Student: The target is a bacterial surface protein 26-residue repeat from Clostridia: MSIIEAAIYGKIQKLSGDLKPFTPEERKELEECKKQIENYKVQVSTYESEIAEKNNQIAEKDIEIKNSKQKADTYESVLTGEVTEFVIPSEWTEIRRGAFNACTKLTSVTLSDSITIIGVTAFNFCSSLESINIPDGVTEIRDNAFYGCASLVNMTISNTVTKLGKSVFINCSNLTNVTLGSGFNCNGLDLSPSTKYSVDTLVAMLTALADRTGQTAYILTLGATNLAKLSDAQKAIATNKNWTLA

The starting design is a 91-residue minibinder: MISADDFSPEEFEAMRELSRRWAPVLGIPFRDDGDDLFYFNLASSVIDMLLPDPGLEEMRQFLRDFRAGKFADITAEELRQAKRDSLLRRL

Modelled complex:
Amino acid sequence: MSIIEAAIYGKIQKLSGDLKPFTPEERKELEECKKQIENYKVQVSTYESEIAEKNNQIAEKDIEIKNSKQKADTYESVLTGEVTEFVIPSEWTEIRRGAFNACTKLTSVTLSDSITIIGVTAFNFCSSLESINIPDGVTEIRDNAFYGCASLVNMTISNTVTKLGKSVFINCSNLTNVTLGSGFNCNGLDLSPSTKYSVDTLVAMLTALADRTGQTAYILTLGATNLAKLSDAQKAIATNKNWTLA
Amino acid sequence: MISADDFSPEEFEAMRELSRRWAPVLGIPFRDDGDDLFYFNLASSVIDMLLPDPGLEEMRQFLRDFRAGKFADITAEELRQAKRDSLLRRL
Repeated sequence: MSIIEAAIYGKIQKLSGDLKPFTPEERKELEECKKQIENYKVQVSTYESEIAEKNNQIAEKDIEIKNSKQKADTYESVLTGEVTEFVIPSEWTEIRRGAFNACTKLTSVTLSDSITIIGVTAFNFCSSLESINIPDGVTEIRDNAFYGCASLVNMTISNTVTKLGKSVFINCSNLTNVTLGSGFNCNGLDLSPSTKYSVDTLVAMLTALADRTGQTAYILTLGATNLAKLSDAQKAIATNKNWTLA
Repeated sequence: MISADDFSPEEFEAMRELSRRWAPVLGIPFRDDGDDLFYFNLASSVIDMLLPDPGLEEMRQFLRDFRAGKFADITAEELRQAKRDSLLRRL
């Protein structure tokens, strides 16, 4: 029983103290109270809907404020020349040619899922970059994109990548933990600049390769030192799927 | 597309000289016994900072002008400012 219904019920008790029938005026007053209760119920329902909508609008604005603060911090870091961490804005669809060229203090970059292309020399000479996650949606990594990322240890490459340019990972000699997305299907990946992969890491790469049986063989270049770590049975993981190991 | 294969040995010597001068300014160690790909990639990075979207002939002309001493007055701070300006154009 609502507070309003309880108040009206108490008024009814007061009006009928000797258990008399309601007069015509008392019955009319009761009907007016019932109508007023119904109007309040509608008002409360309307307010509840308005509150829900305002809460949604607040949540949307909180996201906008957070994104604006990240963008402002990003631009300030670029202007000072001290950029060490960078979050790629969600409105970008590509990382343009040379976007972080010679950003030698950059240690961390977060790519948004809106990126489809990593441009020519995009992270060229990012010599302090330690890790990179190349997310779903990236289809192309262009020439020299990670050339000279000499501190790069950890990398993931989504299976959406189907085009690689020349010299993408030259001088990435500290690559150690490379994860290929399951069903990886890109010709010409060259990881031979590093010899620091464990056998388990190499086997996981081969396991992730797409099955190209009945199609043109693709090439995965690991280099002689890395290939020597693998048994014939381990190499067969790739060659049974019609990949050439170089 | 502009690649290392587009350039002559003389142009690579200019790239090596350019790299010797400006790699340290950018915080990149100069590699005197580095390969031509290093010199090409560093030189093209610097040229990209100084020129908007250079083509092959513009890069070649830059290298000729560099060897002729045309850019002798560019200071370390001017190159750092060109880098910042280039980054802002690409963000």

How does it sit on the target?

Tutor: Every structure and outcome here is computed, with nothing measured in a lab. Two binder helices make most of the contact. On helix 2, Leu37, Phe38 and Leu42 cover the target's Phe125, Tyr147 and Ile170, joined by Ile28 from a loop. Binder Asn41 and Ser45 hydrogen-bond to target asparagines, while Asp48 and Asp53 pair with target Arg97. Helix 4 and the terminal Leu91 lie across a patch including target Leu79, Trp92, Phe100 and Ala102.

Student: What is the effect of p.Asn41His on affinity?

Tutor: Predicted affinity decreases. Binder Asn41 hydrogen-bonds to target Asn124 and rests on Tyr147. Histidine keeps Tyr147 and adds Phe125, but bonds to target Asn144 instead. The ring may suit this polar site less well than the small amide.

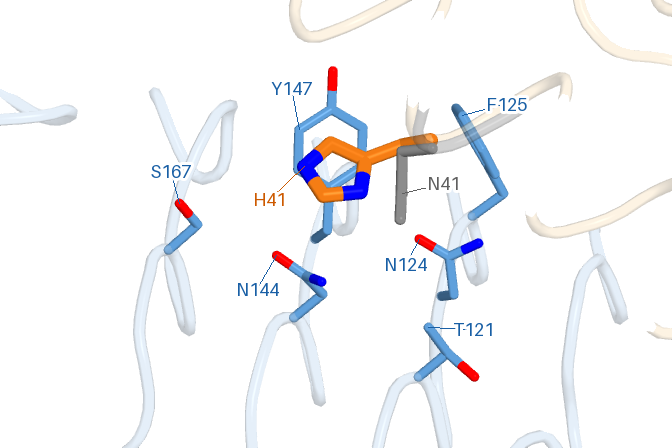
The p.Asn41His site, with the old side chain gray, the new one orange, and target residues including Asn124, Asn144 and Tyr147 blue. Throughout, dashed lines are the polar contacts of just the one model drawn; only those that persist from model to model count as bonds in the text.

Student: If we swap in p.Ile28Lys/p.Leu91Phe, does the binder hold on any differently?

Tutor: Yes, it is predicted to lose much of its hold. Ile28 originally touches target Phe125, and Leu91 nestles among target Tyr75, Trp92 and Phe100. The variant has no reliable pose. Either charge or bulk could disturb these hydrophobic contacts.

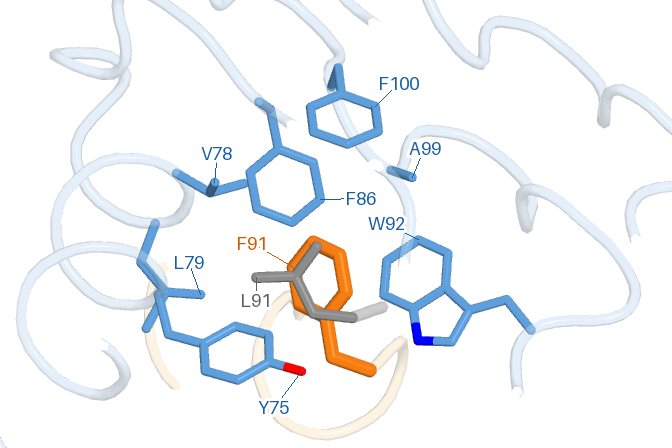
The p.Leu91Phe mutation beside target Tyr75, Trp92 and Phe100.

Student: Should p.Lys83Phe bind worse than the running best?

Tutor: Yes, far worse in the prediction. Lys83, on helix 4, hydrogen-bonds to the backbone of target Ala102. A phenyl ring cannot donate that bond, which may be why no convincing complex emerges.

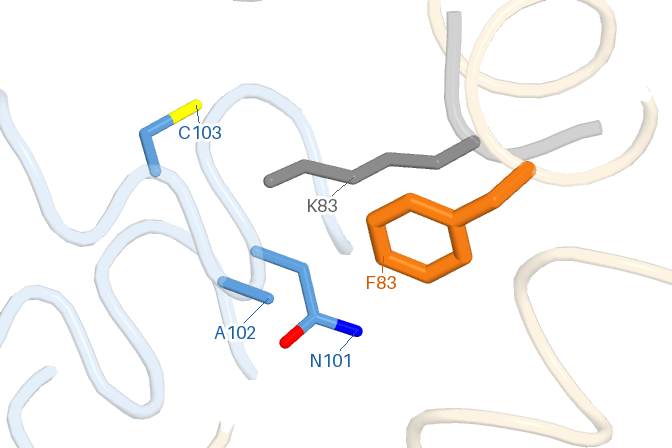
The p.Lys83Phe mutation beside target Asn101, Ala102 and Cys103.

Student: Does p.Ser45Arg give better affinity than the running best?

Tutor: No, much poorer predicted affinity. Ser45 bridges target Asn101 and Asn124 with hydrogen bonds. Arginine is probably too long for that space, and the binder's placement becomes uncertain.

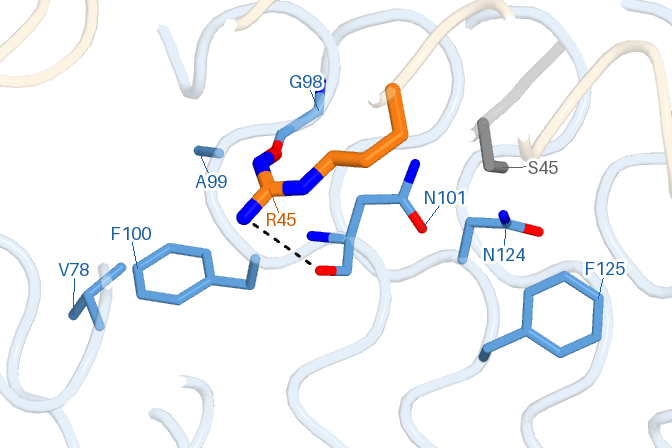
The p.Ser45Arg mutation among target Asn101, Asn124 and Phe125.

Student: How does p.Phe38His affect affinity?

Tutor: Computed affinity drops sharply. Phe38 lies against target Phe125, its backbone bonding to target Tyr147. Histidine still bonds to Tyr147 but leaves Phe125, and binder Leu37 loses target Tyr147 and Ile170. This patch seems to need a hydrophobic ring more than a polar one.

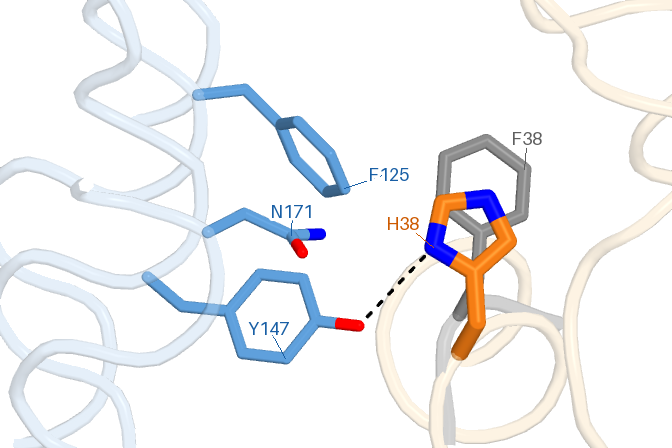
The p.Phe38His mutation near target Phe125, Tyr147 and Asn171.

Student: Does p.Asn41Ser/p.Leu88Lys change the binder's hold?

Tutor: Yes, the modelled hold is far weaker. Ser41 bonds to target Asn144, and its link to target Asn124 now involves backbone. On helix 4, Lys88 touches target Leu79 as leucine does, but brings charge to a greasy spot. Binder Asp53 also loses its salt bridge to target Arg97. Neither mutation can be blamed alone.

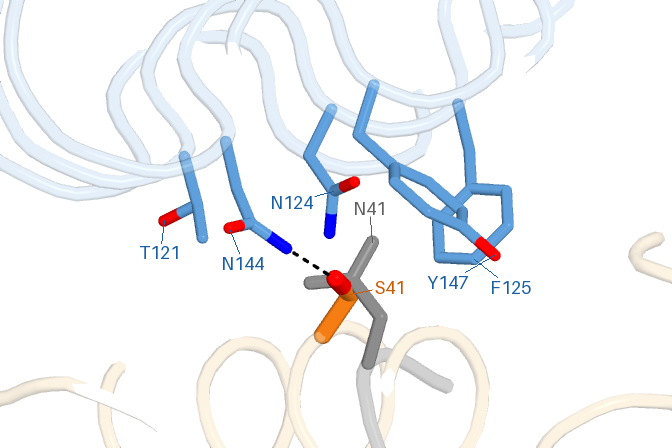
The p.Asn41Ser mutation near target Asn124, Phe125 and Asn144.

Student: Would you expect p.Met1Glu/p.Arg90Lys to bind worse?

Tutor: No, it is expected to bind better, and it becomes the running best. Met1 has no stable contact, while Glu1 grazes target Val120 and Arg142. On helix 4, Lys90 keeps arginine's hydrogen bond to the backbone of target Arg97 without the close approach of positive charges. Reduced repulsion is plausible, though neither mutation is tested separately.

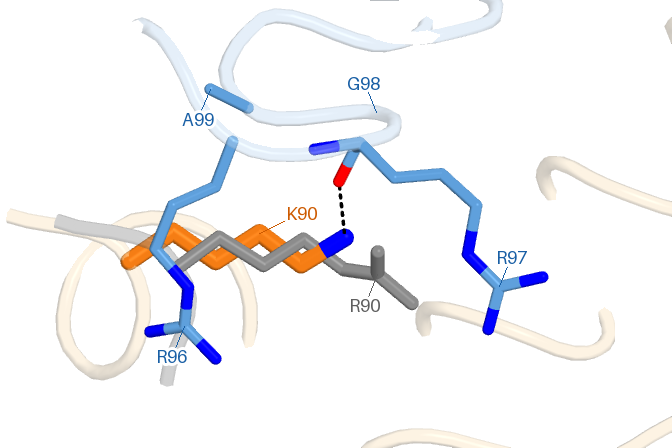
The p.Arg90Lys mutation beside target Arg97, Gly98 and Ala99.

Student: Does adding p.Leu26Phe improve affinity?

Tutor: No, predicted affinity is much poorer. Leu26, on helix 1, rests against target Ala102, whereas phenylalanine only skims Ala102 and Thr104. Binder Phe38 loses target Phe125, and binder Asp5 loses a salt bridge to target Lys166, suggesting that the ring shifts the wider interface.

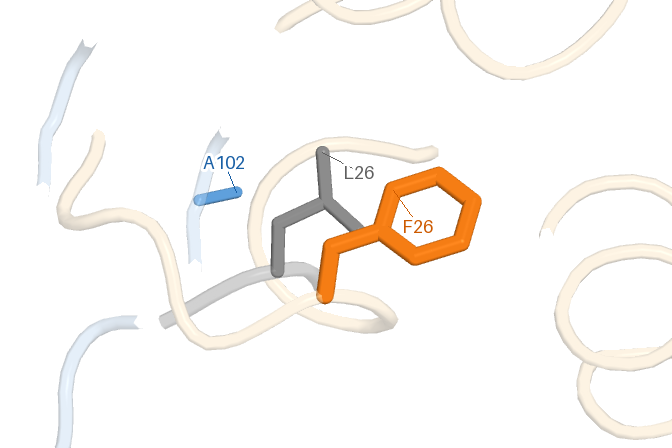
The p.Leu26Phe mutation beside target Ala102.

Student: Evaluate the effect of p.Asp48Ser.

Tutor: Affinity is predicted to decrease. Asp48, on helix 2, forms a salt bridge with target Arg97, while the short, neutral serine finds no lasting partner. Binder Pro54 also loses its backbone bond to that arginine. The charge pair probably steadies this region.

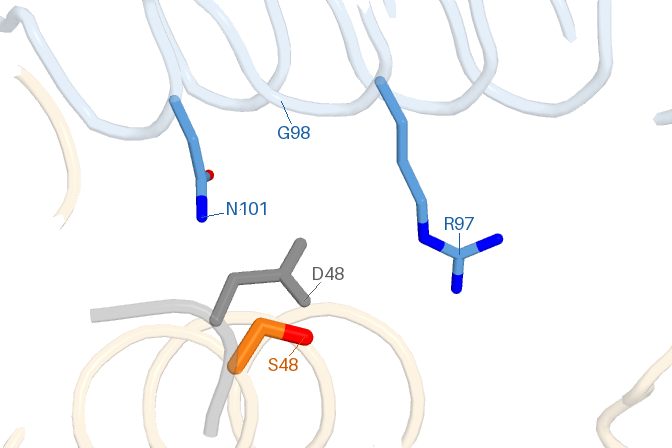
The p.Asp48Ser mutation near target Arg97, Gly98 and Asn101.

Student: With p.Lys83Asp swapped in, is the hold any different?

Tutor: Yes, the predicted hold weakens greatly, leaving no trustworthy pose. Like phenylalanine, aspartate cannot replace lysine's hydrogen bond to the backbone of target Ala102. Both results point to a need for a long donor side chain.

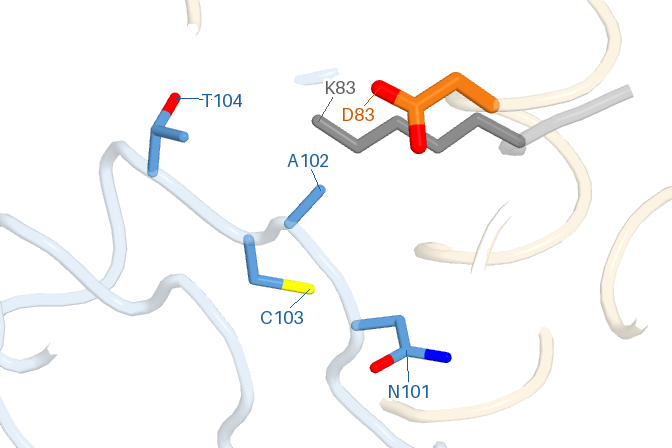
The p.Lys83Asp variant laid onto the earlier design's pose, near target Ala102, Cys103 and Thr104.

Student: In deciding what to keep, should we expect p.Leu87Asn to bind worse?

Tutor: No, it is predicted to bind better and is carried forward. Leu87, on helix 4, contacts target Val78 and Phe100. Asparagine instead hydrogen-bonds to the backbone of target Gly98, Ala99 and Asn101. An amide of similar size apparently satisfies polar groups in this loop that leucine cannot.

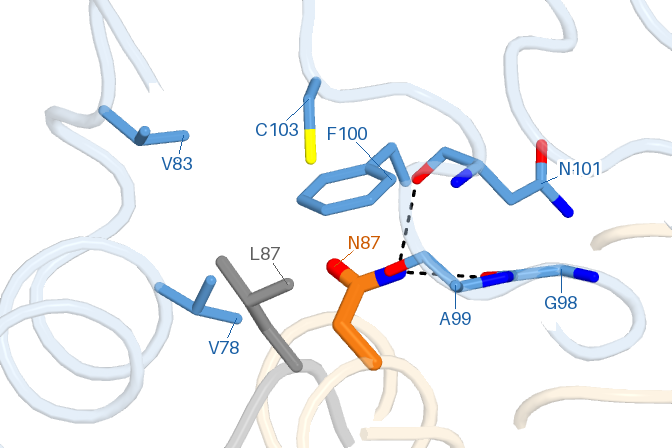
The p.Leu87Asn mutation among target Gly98, Ala99, Phe100 and Asn101.

Student: Does p.Met49Phe give better affinity than this running best?

Tutor: Yes, computed affinity is better, so it is kept. Met49, on helix 2, only brushes target Asn101 and Ala102, while phenylalanine settles against both. With no other contacts changing, the rigid ring probably just fills the space better.

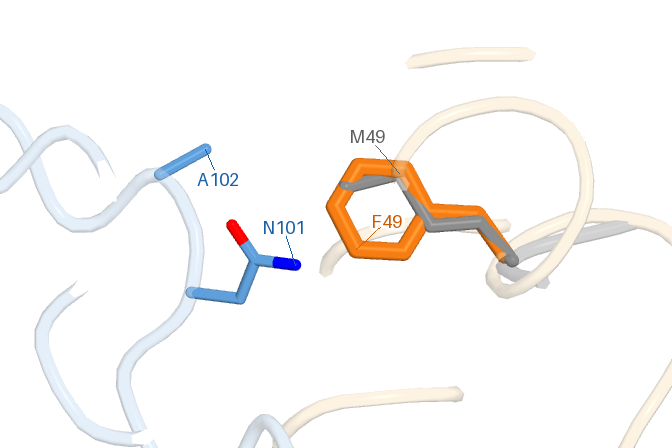
The p.Met49Phe mutation beside target Asn101 and Ala102.

Student: What does p.Phe49Leu then do to affinity?

Tutor: Predicted affinity falls steeply. Phenylalanine covers target Asn101 and Ala102, but with leucine the binder cannot be placed reliably. Hydrophobicity alone seems insufficient, and the ring's reach or flat face may matter.

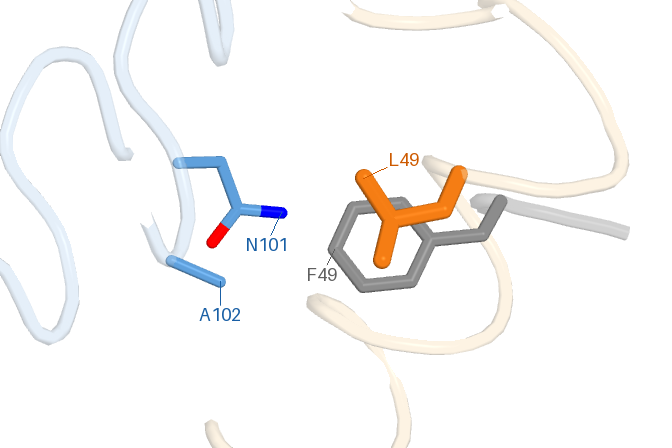
The p.Phe49Leu mutation beside target Asn101 and Ala102.

Student: If we swap in p.Leu26Gly, does the hold change?

Tutor: Yes, much of the modelled hold goes. Leu26 now only grazes target Ala102 and Thr104, and glycine still grazes Ala102. Yet binder Leu37 and Phe38 lose their packing against target Tyr147, Ile170 and Phe125. Flexible glycine may loosen helix 1 and unsettle helix 2.

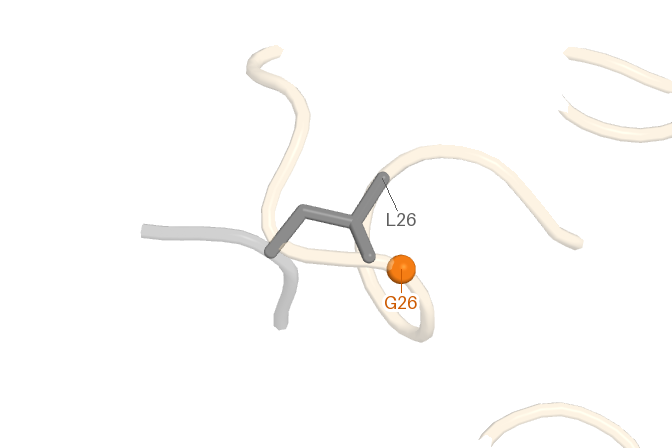
The p.Leu26Gly site, with no target residue near enough to draw.

Student: Should p.Arg84Gln bind worse than the running best?

Tutor: No, predicted binding is about the same, and arginine stays. Arg84, on helix 4, bonds to the backbone of target Leu79 and lies along Leu79, Thr80 and Gly81. Glutamine retains only Gly81, so the other contacts appear to add little.

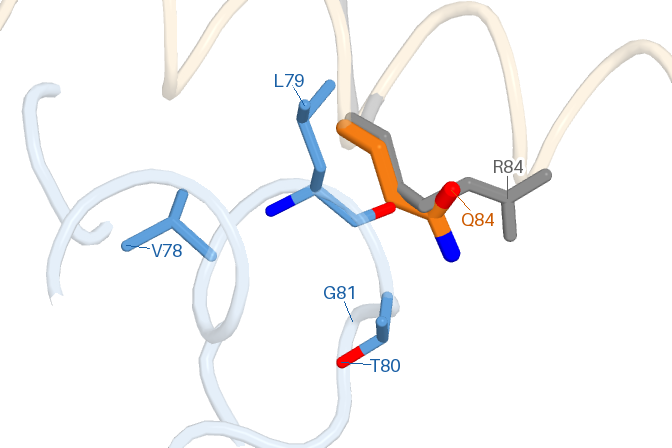
The p.Arg84Gln mutation near target Leu79, Thr80 and Gly81.

Student: Is affinity better with p.Ile28Met/p.Ser45Asn?

Tutor: No, it is predicted to be far poorer. In the running best, Ile28 meets target Phe125 and Ser45 bonds to target Asn101 and Asn124. The variant has no dependable pose. Crowding at position 45 would fit the arginine result, but methionine may contribute too.

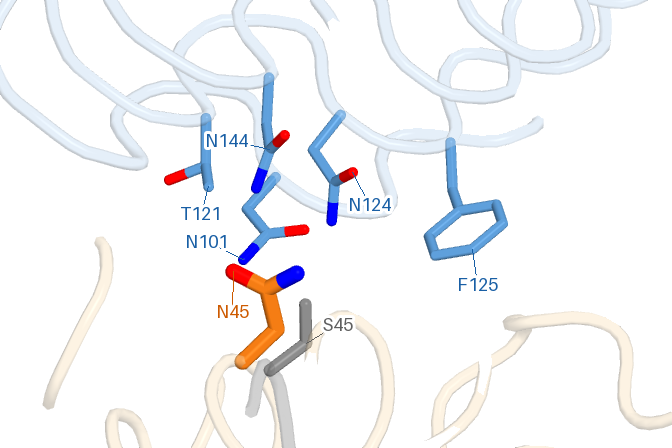
The p.Ser45Asn mutation among target Asn101, Asn124 and Phe125.

Student: Evaluate the effect of p.Leu26Gln.

Tutor: Computed affinity decreases greatly. Both side chains scarcely reach target Ala102 and Thr104, so local contacts do not explain it. Elsewhere, binder Phe49 loses target Ala102 and helix 4's contacts shift. Since larger, smaller and polar replacements all fare badly, leucine may support the binder's own fold.

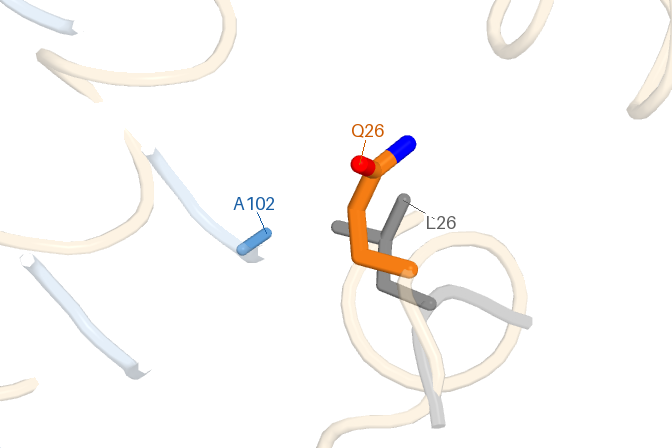
The p.Leu26Gln mutation beside target Ala102.

Student: Does the binder hold on differently with p.Leu42Lys/p.Leu91Ile?

Tutor: Yes, its predicted hold is far weaker. Lys42 still touches target Phe125, but neighbouring binder Leu37 and Phe38 lose their hydrophobic contacts. Ile91 keeps target Trp92 and Phe100, trading Val78 for Tyr75 and Ala99. Charge in helix 2's hydrophobic patch is a plausible cause, although the two effects cannot be separated.

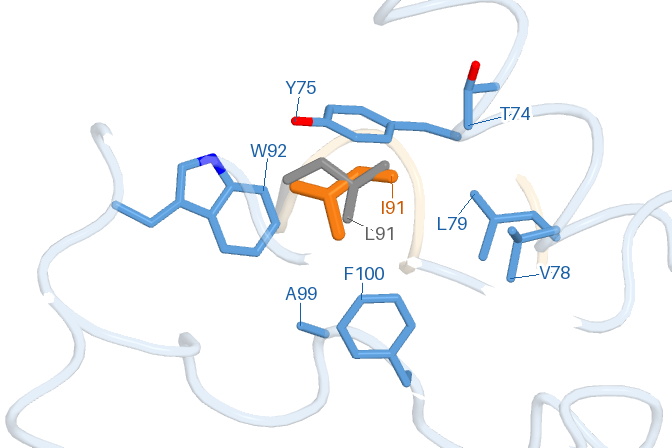
The p.Leu91Ile mutation among target Tyr75, Trp92 and Phe100.

Student: Which design is best overall?

Tutor: The one carrying p.Met1Glu/p.Met49Phe/p.Leu87Asn/p.Arg90Lys. It has a confidently modelled interface and is predicted to bind far better than the start.

Its sequence is: EISADDFSPEEFEAMRELSRRWAPVLGIPFRDDGDDLFYFNLASSVIDFLLPDPGLEEMRQFLRDFRAGKFADITAEELRQAKRDSNLRKL

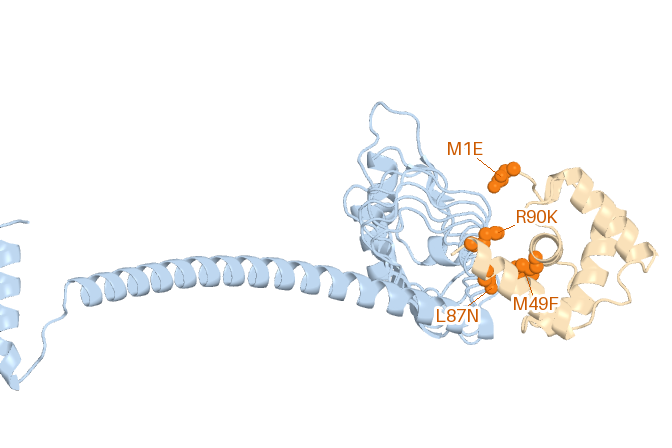
The whole final complex, with the target pale blue, the binder pale orange, and side chains that differ from the start as orange spheres.

Student: What does this target want from a binder?

Tutor: The predictions favor hydrophobic side chains at binder positions 28, 37, 38 and 42, over target Phe125, Tyr147 and Ile170. Beside them, they favor compact hydrogen-bonding residues, Asn41 and Ser45, facing the target's asparagines.

Along the target loop from Arg97 to Ala102, they favor donors that reach its backbone, namely binder Lys83, Asn87 and Lys90, with an aromatic ring at 49. Binder Leu91 supplies hydrophobic contact with target Trp92 and Phe100. Binder Leu26 and Asp48 are worth retaining although neither is prominent in the final interface, while position 84 tolerates glutamine.

They argue against charged or polar groups in the hydrophobic patches, larger side chains at 41 or 45, and losing the donor at 83 or the ring at 49.